Student: Which surface of the target does the binder cover?

Tutor: The target is 3-deoxy-D-manno-octulosonate 8-phosphate phosphatase from a Zixibacteria bacterium. The binder, a 75-residue minibinder, lays its strands across the target's N-terminus and a stretch of loops and helix nearer the C-terminus. The structures are computed rather than measured, as is every verdict on whether a mutation strengthens, weakens or maintains binding.

Student: The target sequence is MKNLTDRLRKIELVIFDVDGVLTDDTIFIGQNGAEFKRFNIADGLGIFIAKKYGLKIAFSSGRQSSATQARAKELGIIDIHQGTADKIDFYNQLKSKYNLDDENIAFVGNDLTDVNVMRQCGLAFTVPVSPSIVLKSADFITKKSGGAGVAREVLDMILDARGIDEEKRLP

The starting binder is MDEREFLEFDTKEEAEEFYDNYKKELLDKFKDITFSQINDDAFEVSNDDFSIIVNLYQALNGKWTVAISKYEVKQ

This is the structural model for those sequences.
């Protein structure tokens, strides 16, 4: 049986694009080239809880950003790759690193650089305001928009499918 | 064989009406199905032969959209 719940139960690794997924697809740039990003607090708790239950979490971004690196460090995310639009190499590296099949991997993307991974992974998520080709490559369209709790929504769906309800998710 | 269909509506109310009617249609048409309400704006209908995921959302162009994703379930 290959319904959504069964597919969610098989997920062992979730890879998040950053801009437009963990953020609202905006950046703040200061006079000296300092870059700031706004991350969602509920996503942070979602990631903490998902890791507690054994899910592997990775960040994959075409944009090099010290803000993203700092957020990954804060959340204990060791699998992070930035600065290239070629996300398929990192996807395959993680697949090999953790000895996973495509069906064990979810990818959450929102733009053109995500399409090739979304078409390969076991379960592809996107956000409502994505380009048409990205929407067509997704298995599920989140209710939350980028920066508004997308990672929390996706991770809660995976944990729910495992029978880990809100009561079990208490810190 | 996977199929994806996107239906656009001028108003939220029109999209919600289609969404609700399509849900009823699927539940009436098929036997031995599992229904899952994923959130207020998404559901799945499935059995041993297929899975259909239905998403309701407002797209980038401002249109309210119902996305229908159909999957064949392999033995």
């Amino acid at each position: 049986m290959k319904n959504l719940t069964d597919r969610l139960r098989k997920i062992e690794l979730v890879i998040f694009d950053v801009d437009g997924v963990l953020t609202d697809d905006t950046i703040f740039i200061g006079q000296n080239g300092a870059e700031f990003k706004r991350f969602n607090i509920a996503d942070g708790l979602g990631i903490f809880i998902a890791k507690k239950y054994g899910l592997k979490i990775a960040f994959s971004s075409g944009r090099q950003s010290s803000a993203t690196q700092a957020r990954a460090k804060e959340l204990g995310i060791i699998d992070i790759h930035q600065g290239t639009a070629d996300k398929i190499d990192f996807y395959n590296q993680l697949k090999s690193k953790y000895n996973l099949d495509d069906e064990n991997i979810a990818f959450v993307g929102n733009d053109l650089t995500d399409v090739n991974v979304m078409r390969q992974c076991g379960l592809a998520f996107t956000v409502p305001v994505s380009p048409s080709i990205v929407l067509k490559s997704a298995d599920f369209i989140t209710k939350k928009s980028g920066g508004a709790g997308v990672a929390r929504e996706v991770l809660d769906m995976i944990l729910d499918a495992r029978g880990i309800d809100e009561e079990k998710r208490l810190p | 064989m996977d199929e994806r269909e996107f239906l656009e509506f001028d108003t939220k109310e029109e999209a919600e009406e289609f969404y609700d009617n399509y849900k009823k249609e699927l539940l009436d048409k098929f036997k031995d199905i599992t229904f899952s309400q994923i959130n207020d704006d998404a559901f799945e209908v499935s059995n041993d032969d297929f899975s259909i995921i239905v998403n309701l959302y407002q797209a980038l162009n401002g249109k309210w959209t119902v996305a229908i994703s159909k999957y064949e379930v392999k033995q």

Each step modifies the parent, meaning the best design so far. What happens with aspartate 40 to tyrosine plus tyrosine 57 to tryptophan?

Tutor: The pair ranks far worse. The binder's loop residue Asp40 forms a salt bridge with target Lys143, which tyrosine hardly reaches. Trp57 keeps the contacts with target Pro128, Leu135 and Ile141 and adds a hydrogen bond to Pro128's backbone. The lost charge pair is a plausible cause, but neither mutation is tested alone.

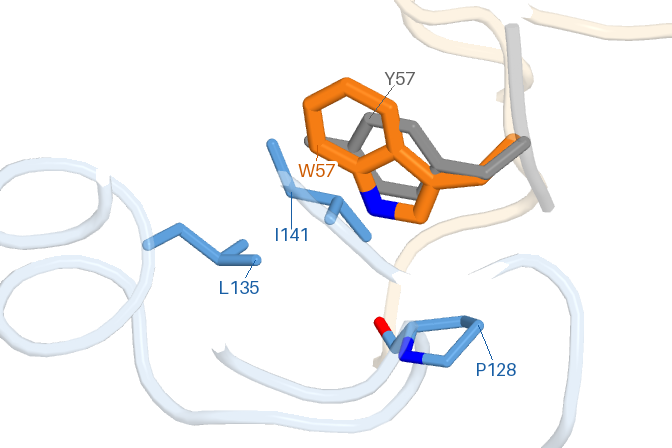
Tyrosine 57 to tryptophan beside target Pro128, Leu135 and Ile141, with the old side chain gray, the new one orange and the target blue. Each close-up shows one of several predicted models, with close polar atoms joined by dashes; the text counts only contacts that most of the models share.

Student: And asparagine 55 to phenylalanine, on the fourth strand?

Tutor: It is predicted to be harmful. Both side chains lie against target Phe140 and Ile141, but only asparagine can hydrogen-bond to Ile141's backbone. Binder Ile53 also loses Phe140. A polar partner for the backbone seems worth more here than a hydrophobic ring.

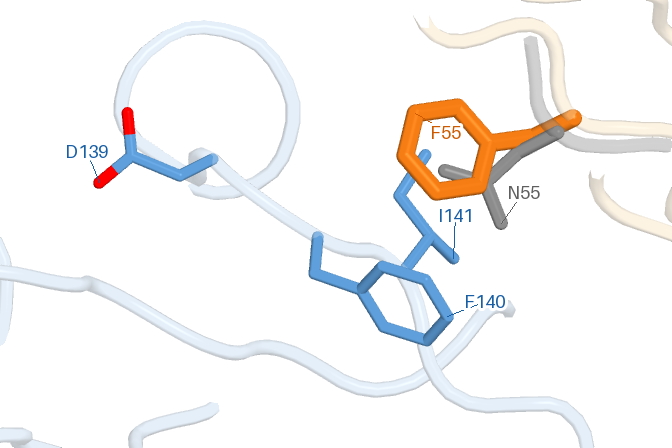
Asparagine 55 to phenylalanine, with target Asp139, Phe140 and Ile141.

Student: What about arginine 4 to lysine, on the first strand?

Tutor: That comes out ahead in the prediction and becomes the parent. Lysine still rests on target Lys136 and hydrogen-bonds to the backbone of Ala138. It gives up arginine's hydrogen bond to Lys136's backbone and its salt bridge with Asp139, so the contacts don't explain the gain.

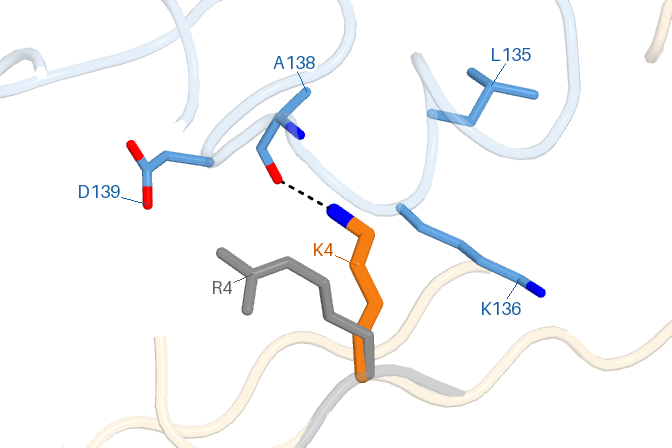
Arginine 4 to lysine, with target Leu135, Lys136, Ala138 and Asp139.

Student: How does alanine 42 to isoleucine fare?

Tutor: Far worse than the parent. Ala42, on the third strand, sits against target Phe140. Isoleucine also reaches Met157, and binder Ser46 gains target Asn3, but binder Ile38 and Asn55 lose Phe140 while binder Asn39 loses Lys143. The extra bulk probably wedges its neighbours away from the target.

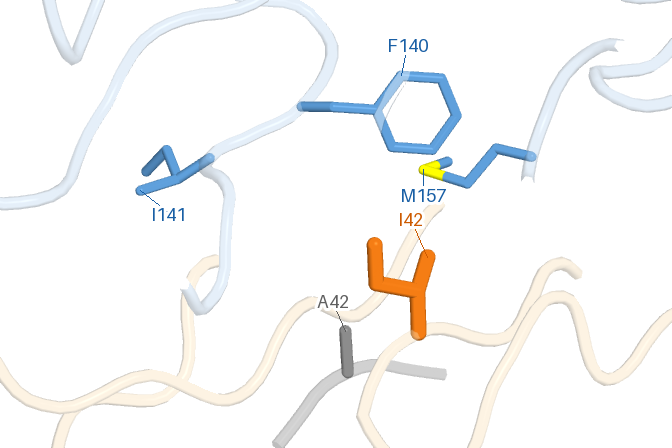
Alanine 42 to isoleucine, with target Phe140, Ile141 and Met157.

Student: Suppose we combine serine 46 to leucine with glutamine 58 to tyrosine.

Tutor: The design falls far behind in the prediction. On the binder's third strand, Leu46 presses on target Asn3, which serine only grazes. On the fourth, Gln58 skims target Pro128 and Val129, and tyrosine skims just Pro128. These small shifts don't account for so large a drop.

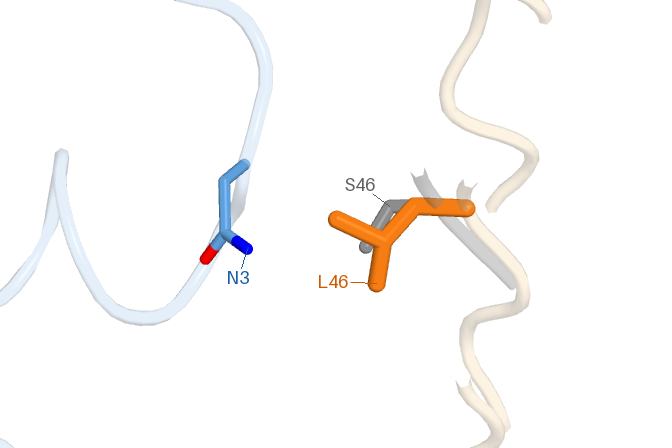
Serine 46 to leucine, with target Asn3.

Student: What comes of alanine 42 to tryptophan with alanine 67 to methionine?

Tutor: They rank far worse, and the binder has no reliable placement from which to read contacts. In the parent, binder Ala42 meets target Phe140, while Ala67, on the fifth strand, only brushes Ile141. Crowding at 42 would fit the isoleucine result, though methionine may contribute.

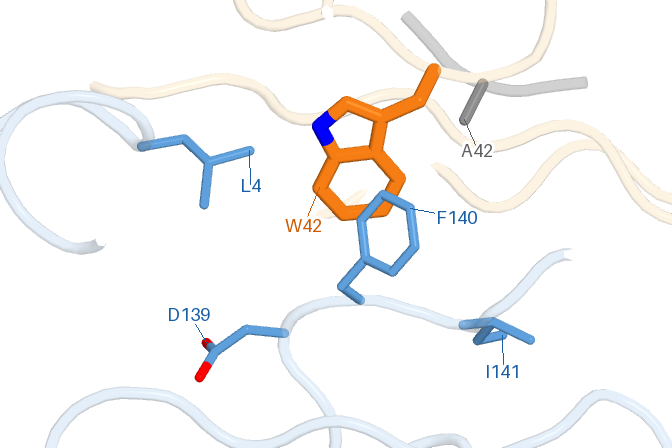
Alanine 42 to tryptophan, with target Leu4, Asp139, Phe140 and Ile141.

Student: And tyrosine 57 to phenylalanine with leucine 60 to glutamate?

Tutor: Together they are predicted to be helpful, and both carry forward. Binder Phe57 keeps target Pro128, Leu135 and Ile141, and Glu60, in a loop, meets target Val129 as leucine does. Shedding a hydroxyl may suit that nonpolar patch, and glutamate may suit a loop near water, but the credit can't be divided.

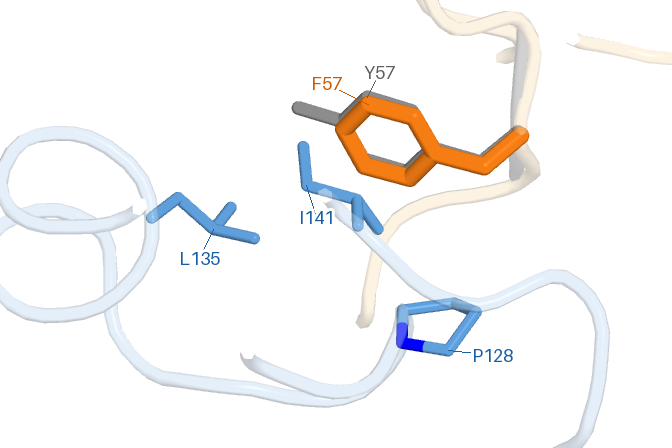
Tyrosine 57 to phenylalanine, with target Pro128, Leu135 and Ile141.

Student: What does glutamate 44 to leucine do?

Tutor: It ranks worse. From the third strand, Glu44 touches target Asn3 and Leu4 and hydrogen-bonds to Leu4's backbone. Leucine retains only the packing against Leu4, a contact binder Ile38 now loses. The carboxylate probably anchors the start of that target helix.

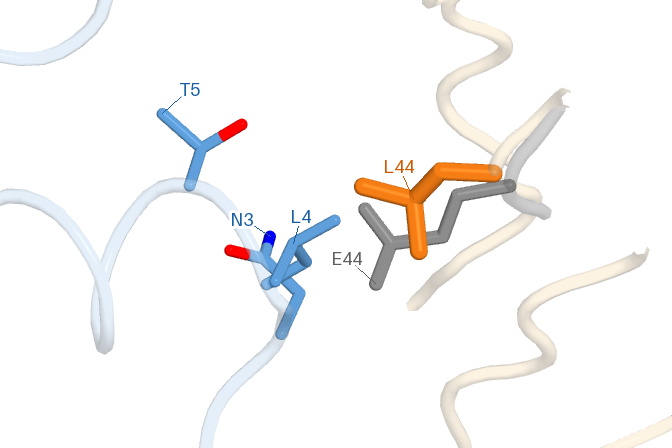
Glutamate 44 to leucine, with target Asn3, Leu4 and Thr5.

Student: How about valine 73 to phenylalanine, near the binder's end?

Tutor: This one ranks better and gives us a new parent. Val73 has no consistent contact in the preceding parent, whereas phenylalanine reaches target Lys2. The ring may benefit from lying along lysine's hydrocarbon stem.

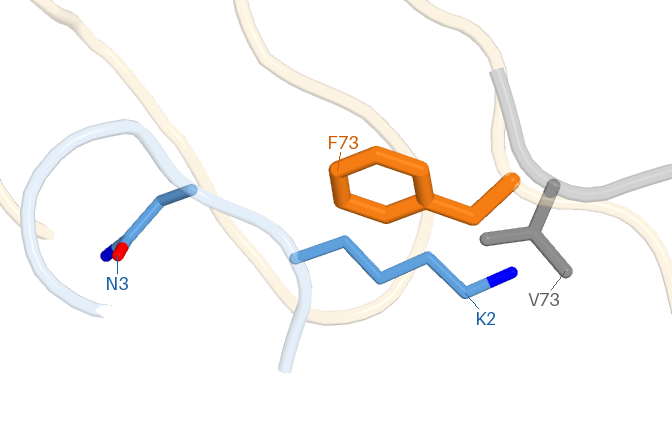
Valine 73 to phenylalanine, with target Lys2 and Asn3.

Student: And phenylalanine 57 to methionine?

Tutor: Methionine comes out behind in the prediction. It touches the same target residues, Pro128, Leu135 and Ile141, although binder Lys4 slips off target Lys136. A rigid ring may fill this patch better than a flexible chain.

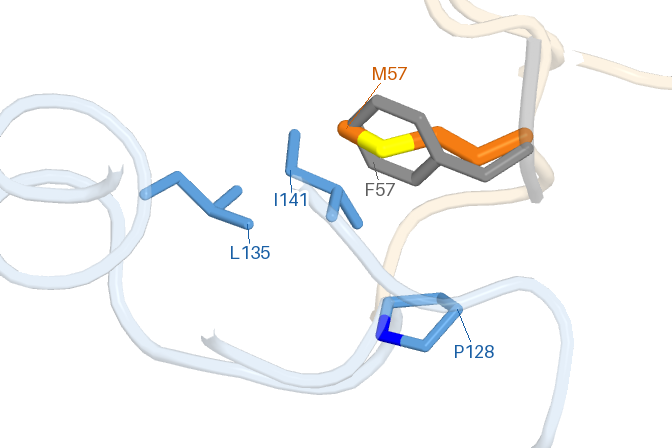
Phenylalanine 57 to methionine, with target Pro128, Leu135 and Ile141.

Student: Does aspartate 48 to histidine matter?

Tutor: It is predicted to be harmless, ranking about level, so the parent stays. This binder loop residue only grazes target Met1 as aspartate and makes no lasting contact as histidine, so little seems at stake.

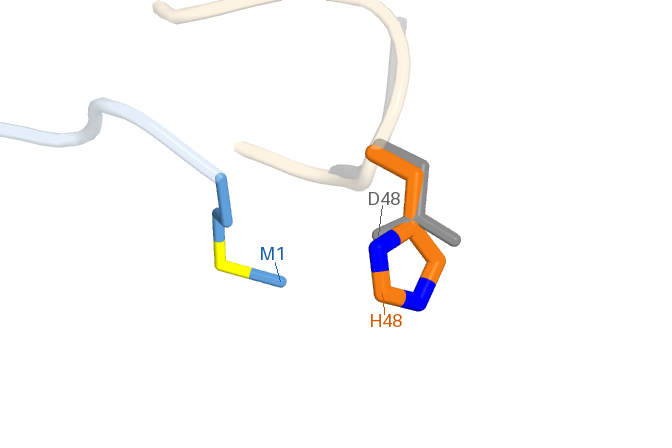
Aspartate 48 to histidine, with target Met1.

Student: What about asparagine 39 to alanine together with phenylalanine 73 to aspartate?

Tutor: The result ranks far worse. On the binder's second strand, Ala39 loses asparagine's contact with target Lys143. Asp73 trades target Lys2 for Met1, touching it and hydrogen-bonding to its backbone. Binder Tyr71 gains Met1 too, while binder Ile53 loses target Phe140. The new contacts apparently can't repay the losses, and either mutation could be responsible.

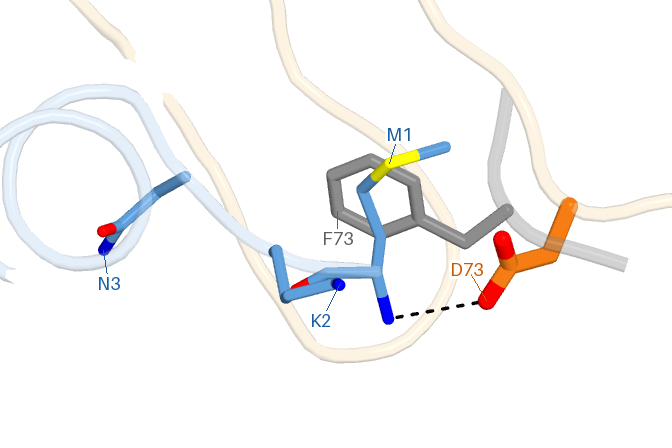
Phenylalanine 73 to aspartate, with target Met1, Lys2 and Asn3.

Student: And lysine 4 to tyrosine with isoleucine 53 to glutamate?

Tutor: They come out far behind, with no trustworthy binding arrangement predicted. In the parent, binder Lys4 engages target Lys136 and Ala138, and Ile53, on the fourth strand, covers target Leu4 and Phe140. Burying a charge against those hydrophobic residues could be costly, but tyrosine's share is unknown.

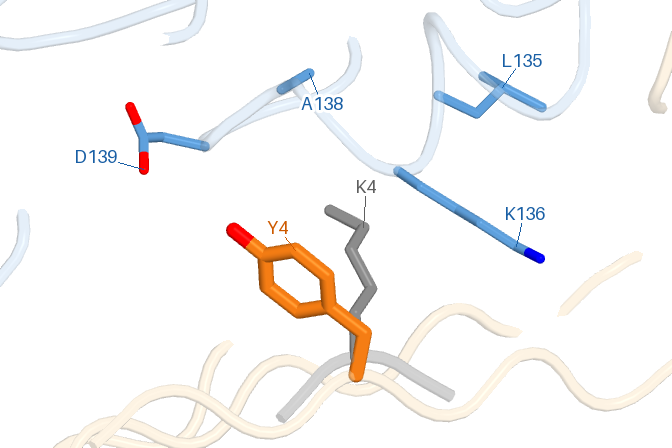
Lysine 4 to tyrosine, with target Leu135, Lys136, Ala138 and Asp139.

Student: How do alanine 59 to leucine and glutamate 60 to leucine compare with the parent?

Tutor: The combination is predicted to be harmful. Binder Leu59 skims target Leu135 as well as the Pro128 that alanine brushes, and Leu60 keeps target Val129. The added hydrophobic surface seems to find little to cover, though the contacts don't single out a cause.

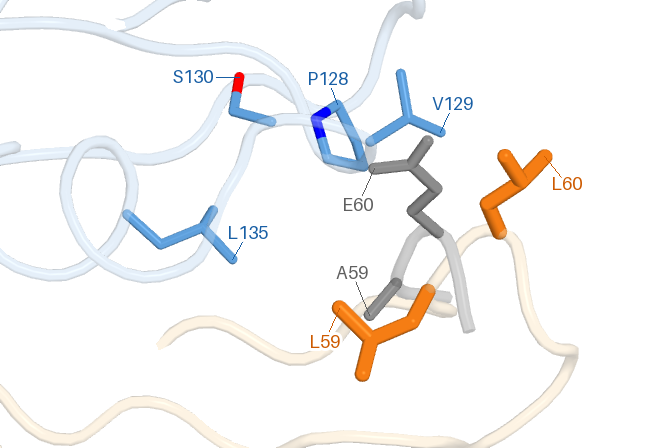
Glutamate 60 to leucine and alanine 59 to leucine, with target Pro128, Val129, Ser130 and Leu135.

Student: What follows from isoleucine 38 to valine plus glutamate 60 to glycine?

Tutor: They rank about the same as the parent, which stays. On the binder's second strand, Val38 keeps target Phe140 but loses Leu4. Gly60 merely brushes target Pro128 and Val129, and binder Lys4 loses target Lys136. These lost contacts appear dispensable here.

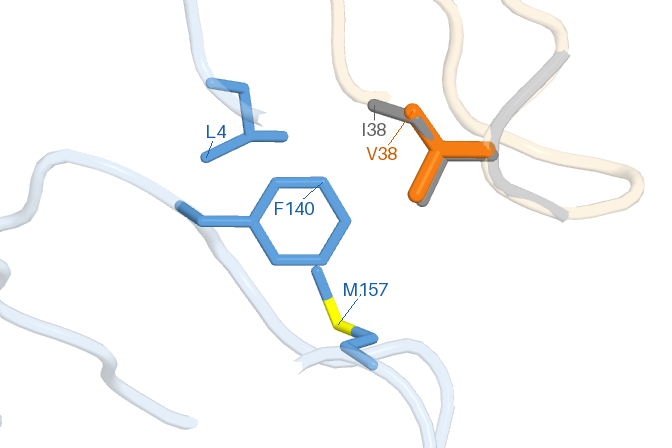
Isoleucine 38 to valine, with target Leu4, Phe140 and Met157.

Student: And isoleucine 38 to valine alone?

Tutor: It is predicted to be harmless, with no gain to carry forward. Again valine holds target Phe140 without Leu4, and binder Lys4 leaves target Lys136. Since the ranking is similar with or without glycine, the binder's Glu60 side chain probably contributes little.

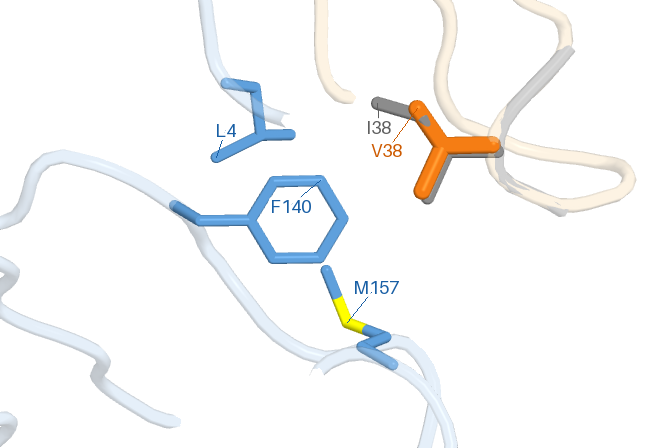
Isoleucine 38 to valine as a single mutation, with target Leu4, Phe140 and Met157.

Student: Which design is best overall?

Tutor: The one carrying arginine 4 to lysine, tyrosine 57 to phenylalanine, leucine 60 to glutamate and valine 73 to phenylalanine. It ranks far better than the start, with a confidently predicted interface.

Its sequence is MDEKEFLEFDTKEEAEEFYDNYKKELLDKFKDITFSQINDDAFEVSNDDFSIIVNLFQAENGKWTVAISKYEFKQ

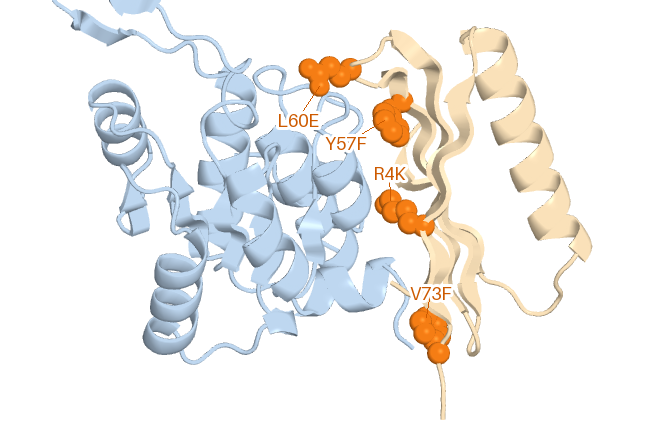
The final complex, with the target pale blue, the binder pale orange and the side chains that differ from the start as orange spheres.

Student: So what does this target want from a binder?

Tutor: The predictions favor closely fitted hydrophobic contacts with well-placed polar anchors. Around target Leu4 and Phe140, that means isoleucine at binder position 53, isoleucine or valine at 38, and a small alanine at 42. They favor phenylalanine at 57 against target Pro128, Leu135 and Ile141, phenylalanine at 73 against target Lys2, and lysine over arginine at 4. Binder Asn55 and Glu44 supply hydrogen bonds to the target's backbone, and hydrophobic replacements for either rank worse.

The best design also keeps binder Asn39, Asp40 and Asp41 around target Lys143, though none is tested alone. Binder positions 48 and 60 look more tolerant. The predictions argue against adding bulk at 42, removing those backbone hydrogen bonds and, less certainly, putting charge at 53 or stripping Lys143 of its partners.